# Designing a minibinder against a Micrococcales thioesterase

The target is a thioesterase from Micrococcales: MNLYFRLLLVLFGQRFRRGLNIHETDTTIFRVTVGDLDVYGHMNNGRYLTIMDLGRLRWLRRTGIFGRTRARGWAAVVAQQTVTYRRPLRVGQRFELRTRYLGSDDHGSYTEQTFVRRGNLHAHAVVRTKFLTRHDGPVVTDDLRALLDGDDLVVPDWVADWSASARSAAADSPS

The starting binder, and first running best: DEEFYAAMRLVKKQEKEKADKKIKDPKKKKEFVKELKKILDKMKKFYEQDLSEEEADAAMDYLQDRFEKLQAKFFQ

Here is the predicted structure of the unmutated complex.
Amino acid sequence: MNLYFRLLLVLFGQRFRRGLNIHETDTTIFRVTVGDLDVYGHMNNGRYLTIMDLGRLRWLRRTGIFGRTRARGWAAVVAQQTVTYRRPLRVGQRFELRTRYLGSDDHGSYTEQTFVRRGNLHAHAVVRTKFLTRHDGPVVTDDLRALLDGDDLVVPDWVADWSASARSAAADSPS
Amino acid sequence: DEEFYAAMRLVKKQEKEKADKKIKDPKKKKEFVKELKKILDKMKKFYEQDLSEEEADAAMDYLQDRFEKLQAKFFQ
Repeated sequence: MNLYFRLLLVLFGQRFRRGLNIHETDTTIFRVTVGDLDVYGHMNNGRYLTIMDLGRLRWLRRTGIFGRTRARGWAAVVAQQTVTYRRPLRVGQRFELRTRYLGSDDHGSYTEQTFVRRGNLHAHAVVRTKFLTRHDGPVVTDDLRALLDGDDLVVPDWVADWSASARSAAADSPS
Repeated sequence: DEEFYAAMRLVKKQEKEKADKKIKDPKKKKEFVKELKKILDKMKKFYEQDLSEEEADAAMDYLQDRFEKLQAKFFQ
């Protein structure tokens, strides 16, 4: 299924959902289509990432953070993400994408996303997002925290460790 | 919401461009455009109603199914 139709469905469904505070989980139901499949008949690993993008967009809109950052000319960009694939998804299967905020630190904001079907974990992910100004400079974390409608969270230790290790590994590459 | 209607226009444009590229028979292309319009008009009708969350989920599932069948019929 093309990305614009999925986006259209997300925007359709959001009209009928209440707002969320930052401590609440967004749950969005998707269905695997033929266009999502790889050569083995399973949902392509890259499709998880595009579906995750939609889940984070929906969470940001439901919390009001999307509007507040948009008004300031800030844009969200993915800086790092990790995905663990536990069980494949196949054509016609319905699944829940759950999107939960984990907190922020000086390196960005962290979101946990899980793909769940019939109570079983199919994939687990953590995404580090940064906000950039109109001039592509980083938004300082305290300025982002000022937009939250609740207290920030403490980033889980393993997430902070993962983020630090991945940043250290990337720093060994020419830039 | 302006974003919803803008996204609807983008879907319409993208699917028409795909049909222009992949559907050779003018009669089939016209049929595709007509069926696409029916799906999008139905979505707009649902969007403008006061649906419960459960009704909206059912409408989304229905619309997704219709769109997938349209894709399969004309693009395999």

All structures and outcomes here are model predictions, so experiments might show different effects on binding.

1. Predicted affinity following D57M and F67E, both in the binder's helix 3, turns out far lower. Met57 gives up Asp57's salt bridge to target Arg17 and only grazes target Ile29. Glu67 still meets target Met1 and Phe5, but puts a charge where an aromatic ring suited these nonpolar neighbours. Either change could be responsible.

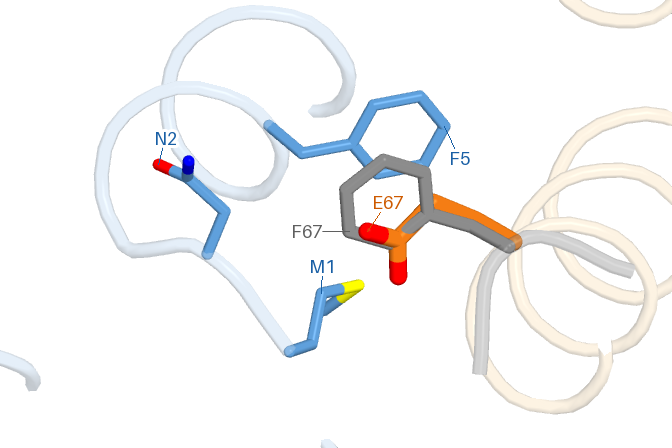
F67E beside target Met1, Asn2 and Phe5, with the old side chain gray, the new one orange and target residues blue. The close-ups each come from a single predicted structure, whose polar contacts are dashed; the discussion ignores those that don't recur across predictions.

2. Versus the running best, the candidate with E53G, D57W and E68R in helix 3 is predicted to be a much weaker binder. Glu53 and Asp57 lose their salt bridges to target Arg17, and Glu68 its bridge to target Arg31. Trp57 finds target Thr27, Thr28 and Ile29, and Arg68 reaches target Gly92, but these contacts apparently cannot repay the lost charge pairing.

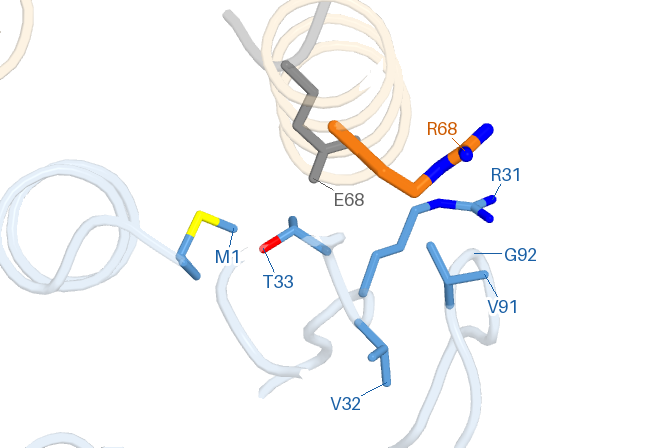
E68R with target Met1, Arg31, Thr33 and Gly92.

3. Modelled binding after Y47K in helix 2 and L63I in helix 3 is on par with the running best, which stays. Lys47 preserves Tyr47's contact with target Phe12 and its backbone hydrogen bond to target Arg15, though it brings a like charge near that arginine. Ile63 sits more firmly against target Phe5 than Leu63 did, so small effects may cancel.

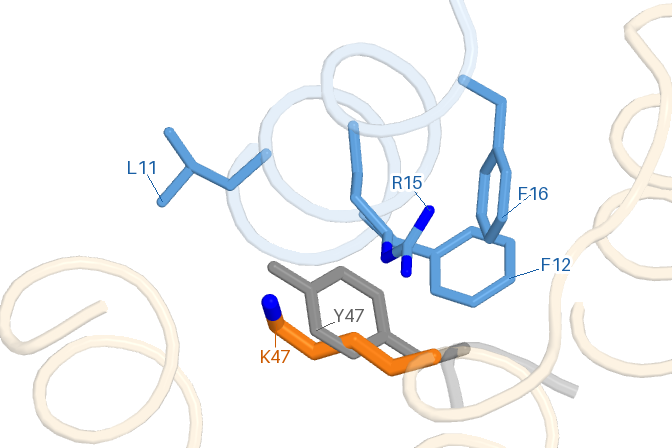
Y47K with target Leu11, Phe12, Arg15 and Phe16.

4. V11I in helix 1 and M43W in helix 2 give a predicted looser binder. Ile11 touches the same target residues as Val11: Tyr4, Phe5 and Leu8. Trp43 adds target Leu9 to the methionine's partners, Phe5, Leu8 and Phe12. The contacts do not explain the decline, though extra bulk may crowd an already filled patch.

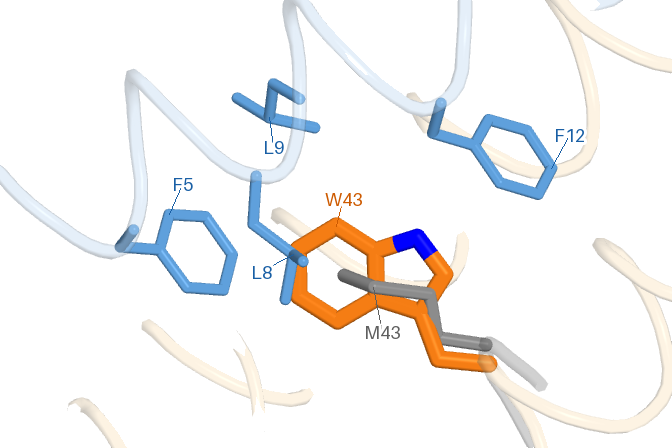
M43W with target Phe5, Leu8, Leu9 and Phe12.

5. Computed affinity following D61P in helix 3 turns out far lower. Asp61 forms salt bridges with target Arg31 and Arg94, whereas proline makes no lasting contact. Proline also lacks the amide hydrogen a helix needs, so backbone strain may matter as much as the missing charge.

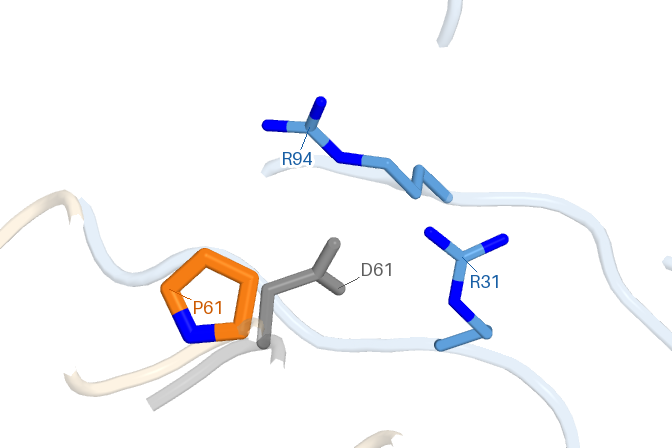
D61P with target Arg31 and Arg94.

6. Against the running best, the candidate with E3Q in helix 1 and E53K in helix 3 is predicted to be the weaker binder. Gln3 reduces a salt bridge with target Arg61 to a hydrogen bond. Lys53 stays beside target Arg17, but attraction becomes repulsion. Both mutations plausibly worsen the match to a positively charged surface.

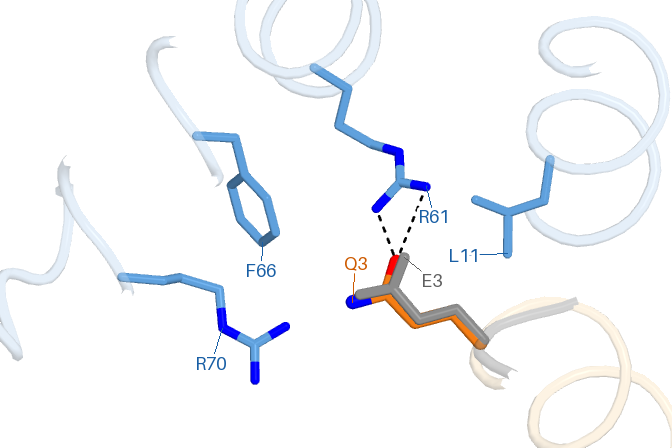
E3Q with target Leu11, Arg61, Phe66 and Arg70.

7. Modelled binding after Y47M in helix 2 and D57F in helix 3 is worse than that of the running best. Met47 retains the tyrosine's contacts with target Phe12 and Arg15. Phe57 exchanges the salt bridge to target Arg17 for contact with target Ile29, making it the likelier cause.

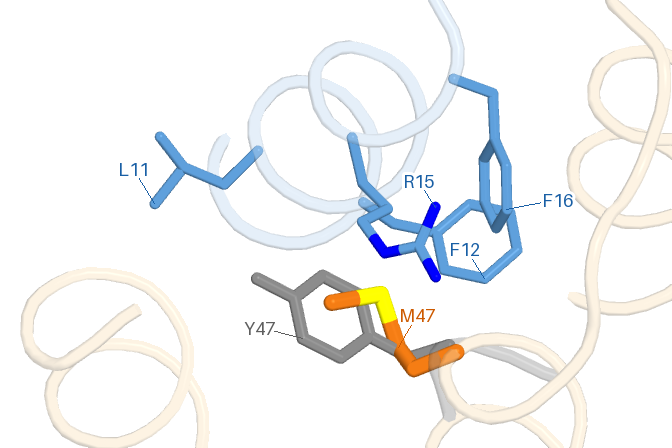
Y47M with target Leu11, Phe12, Arg15 and Phe16.

8. F4V and E15K in helix 1, with F46Y in helix 2, are probably indistinguishable from the running best in predicted binding, and are not kept. The smaller Val4 holds target Leu11 but loses Leu8 and Phe12. Lys15 touches target Asn2 without the former hydrogen bond, and Tyr46 still rests on target Phe12. These positions seem to allow some latitude.

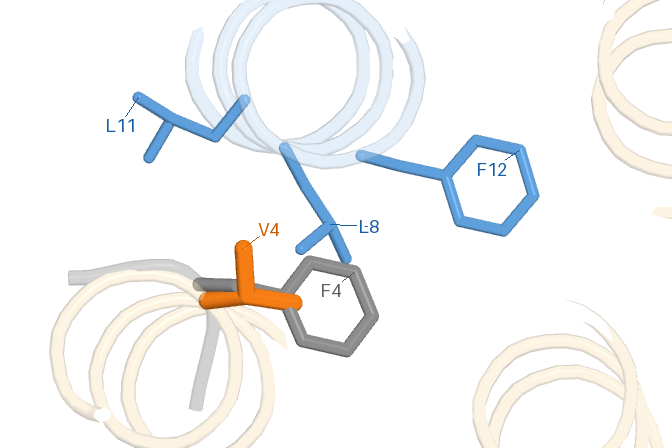
F4V with target Leu8, Leu11 and Phe12.

9. Predicted affinity following K16V in helix 1 and E68L in helix 3 turns out higher, making this candidate the running best. Binder position 16 has no stable target contact before or after. Leu68 gives up target Met1 and the Arg31 salt bridge, and lies against target Thr33 and Gly92. Binder Glu53 and Gln64 gain hydrogen bonds to the target backbone at Arg18 and Ile29, respectively. Helix 3 may be better seated, though neither mutation is tested alone.

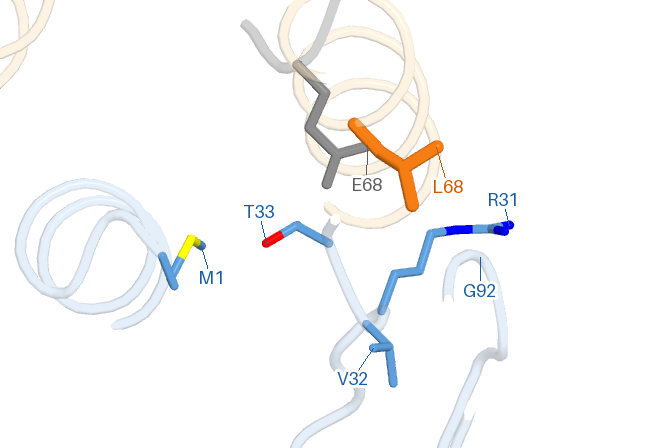
E68L with target Met1, Arg31, Thr33 and Gly92.

10. Versus the running best, the candidate with A56G, Q64E and L68M in helix 3 is expected to bind about equally well, and is set aside. Gly56 loosens the contact with target Phe16. Glu64 loses the glutamine's hydrogen bonds to the backbone of target Ile29 and Arg31 but gains target Met1, while Met68 trades target Gly92 for Met1 and Arg31. Gains and losses may balance.

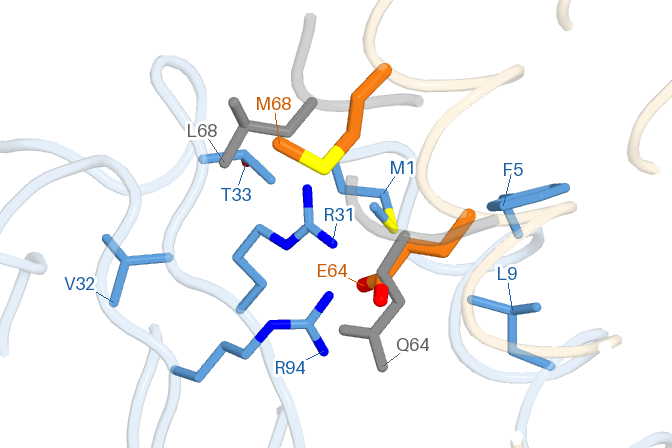
Q64E and L68M with target Met1, Leu9, Arg31 and Thr33.

11. Modelled binding after D57Y in helix 3 is worse than that of the running best. Tyrosine touches target Ile29 and hydrogen-bonds to target Arg94, but abandons the salt bridge with target Arg17. This lone mutation supports what the earlier combinations suggest: the aspartate's charge is worth more here than a larger contact surface.

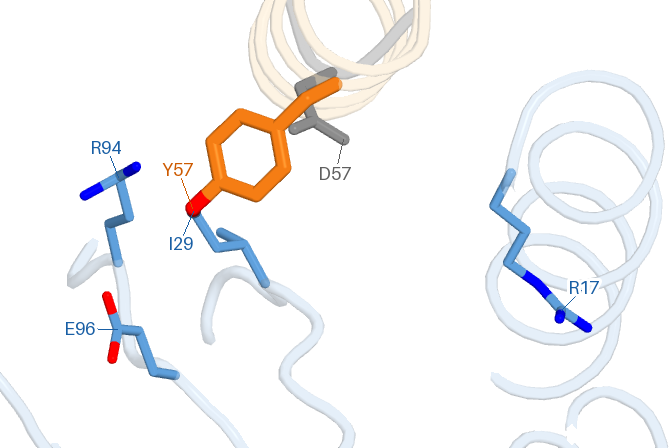
D57Y with target Arg17, Ile29, Arg94 and Glu96.

12. Y47E in helix 2 and E53R in helix 3 give a far looser binder in the prediction. Glu47 keeps target Phe12 and the backbone hydrogen bond to target Arg15, but no longer lies along that arginine. Arg53 replaces the salt bridge to target Arg17 with a like-charge encounter and loses the hydrogen bond to target Arg18. Charge reversal again looks costly.

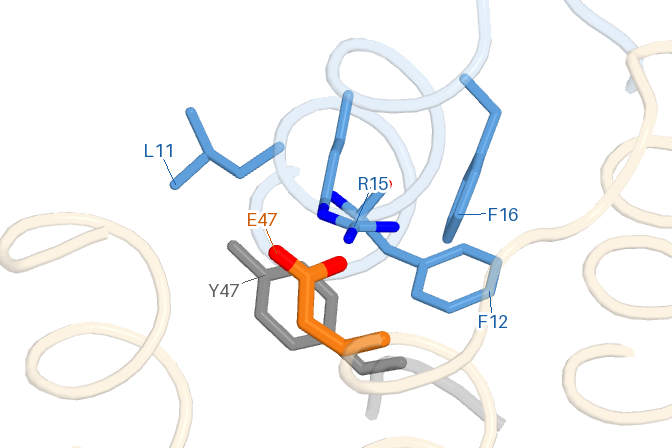
Y47E with target Leu11, Phe12, Arg15 and Phe16.

13. Computed affinity following E53F, D65F and A72Y, all in helix 3, turns out lower. Phe53 and Phe65 still lean on target Arg17 and Arg31, respectively, but cannot form the salt bridges the acids made. Tyr72 reaches target Val34 better than alanine did, apparently without compensating.

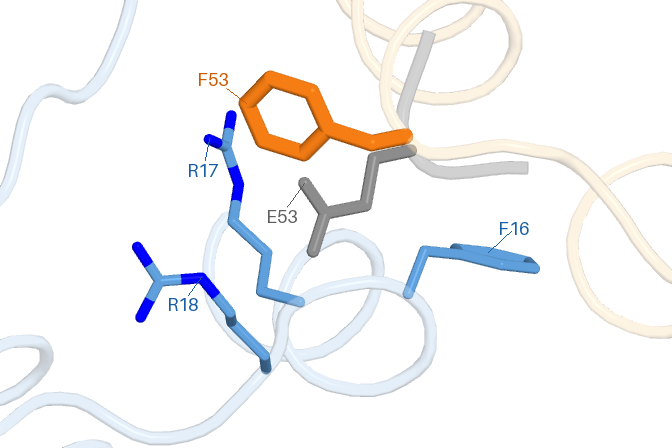
E53F with target Phe16, Arg17 and Arg18.

14. Against the running best, the candidate with F4D and V11W in helix 1 and D61Y in helix 3 is predicted to be much the weaker binder. It cannot be placed reliably on the target, so its contacts are unknown. Possible causes are a charge where Phe4 met target Leu8, Leu11 and Phe12, excess bulk where Val11 fitted, and removal of the acid facing target Arg31 and Arg94.

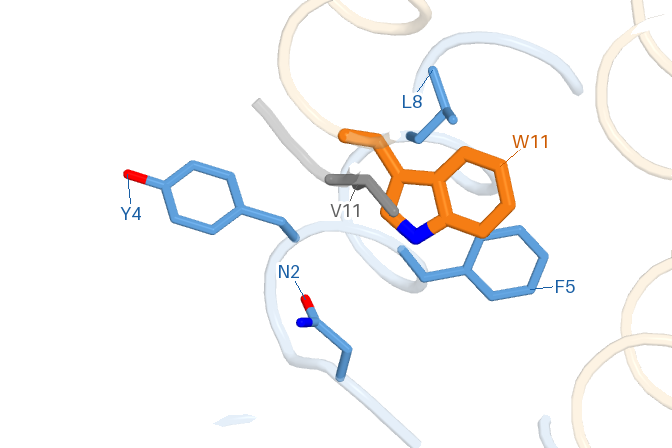
V11W with target Asn2, Tyr4, Phe5 and Leu8.

15. Modelled binding after A56S and M60V in helix 3 is worse than that of the running best. Ser56 touches target Phe16 as alanine did. The short, branched Val60 keeps target Phe12 but loses Leu9, and binder Gln64 and Asp65 lose polar links to target Ile29 and Arg31, respectively. Position 60 may need a longer reach.

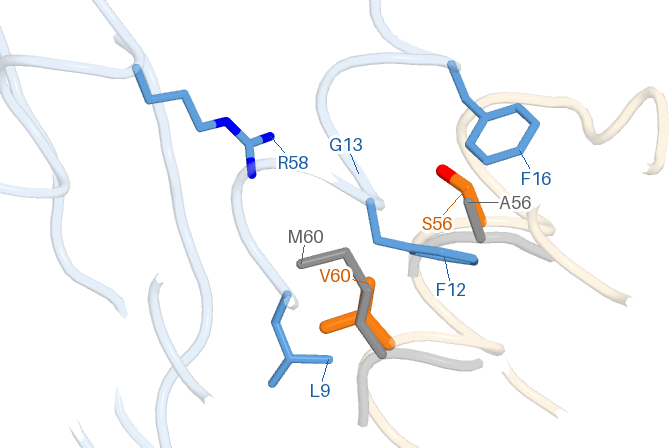
M60V and A56S with target Leu9, Phe12, Gly13 and Phe16.

16. M60Y in helix 3 gives a predicted tighter binder, which becomes the running best. Tyrosine keeps the methionine's contacts with target Leu9 and Phe12, extends to target Ile29 and hydrogen-bonds to its backbone. A ring with a polar tip seems well suited to this spot. The gain comes despite binder Asp61 losing its salt bridges, suggesting that D61P suffers from more than lost charge.

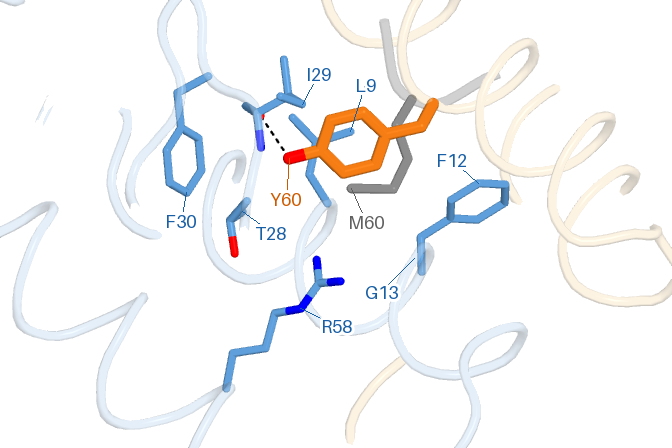
M60Y with target Leu9, Phe12, Ile29 and Phe30.

17. Predicted affinity following A7V in helix 1, with Q64E and F67Y in helix 3, turns out higher, and this candidate becomes the running best. Val7 extends the alanine's contact with target Leu8 to Leu7 and Leu11. Glu64 exchanges hydrogen bonds to the target backbone for a salt bridge with target Arg31. Tyr67 adds target Met1 to Phe5, and binder Asp61 regains target Arg94. Credit cannot be divided, and Q64E also appears in candidate 10, which shows no gain.

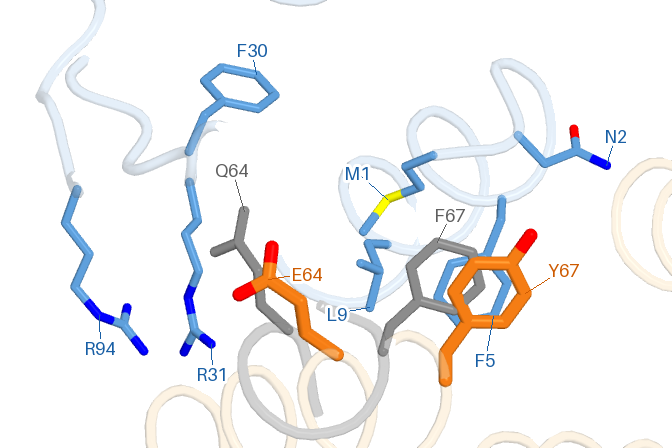
Q64E and F67Y with target Met1, Phe5, Leu9 and Arg31.

18. Versus the running best, the E53N variant in helix 3 is predicted to be the weaker binder. The shorter, neutral asparagine only brushes target Phe16 and Arg17, losing the glutamate's salt bridge to that arginine. With no other mutation present, this is the clearest evidence that the position favors an acid.

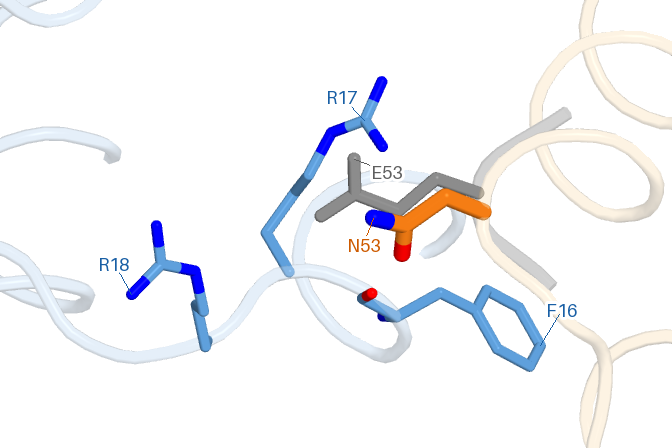
E53N with target Phe16, Arg17 and Arg18.

The best design overall is candidate 17, carrying A7V, K16V, M60Y, Q64E, F67Y and E68L. It is predicted to bind far better than the start, and its interface is modelled with confidence.

Final sequence: DEEFYAVMRLVKKQEVEKADKKIKDPKKKKEFVKELKKILDKMKKFYEQDLSEEEADAAYDYLEDRYLKLQAKFFQ

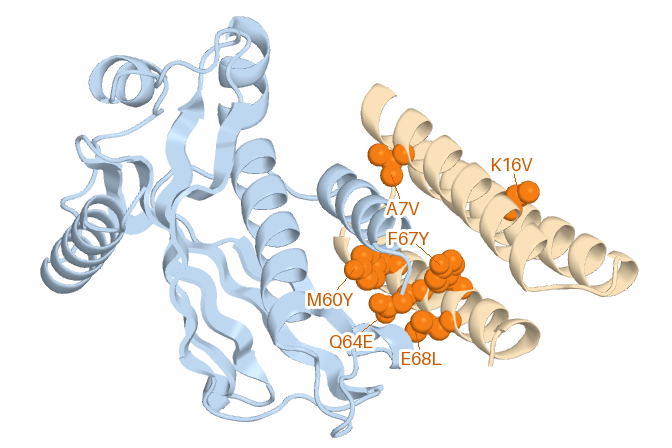
The whole final complex, with the target pale blue, the binder pale orange and side chains that differ from the start as orange spheres.

For this target, the predictions favor a nonpolar core bordered by acids. Binder Phe4, Val7, Met8, Val11, Met43, Phe46 and Tyr47 cover the target's helical face around Phe5, Leu8, Leu11 and Phe12, while binder Leu51 and Ala56 meet target Phe16. The best-supported single gain is tyrosine at binder position 60, joining nonpolar contact to a hydrogen bond with the backbone of target Ile29. An aromatic at binder position 67 and leucine at 68 appear to suit the area around target Met1, though that evidence comes from combined mutations.

Among the acids, the predictions most clearly favor binder Glu53 and Asp57, both facing target Arg17, since every candidate replacing either fares worse. Binder Glu3 pairs with target Arg61, Asp61 with target Arg94, and Glu64 and Asp65 with target Arg31, but their individual worth is less certain. The predictions argue against removing or reversing the charges opposite target Arg17 and against proline at binder position 61. More tentatively, they disfavor acids at binder positions 4 and 67, extra bulk at 11 and 43, and a short side chain at 60.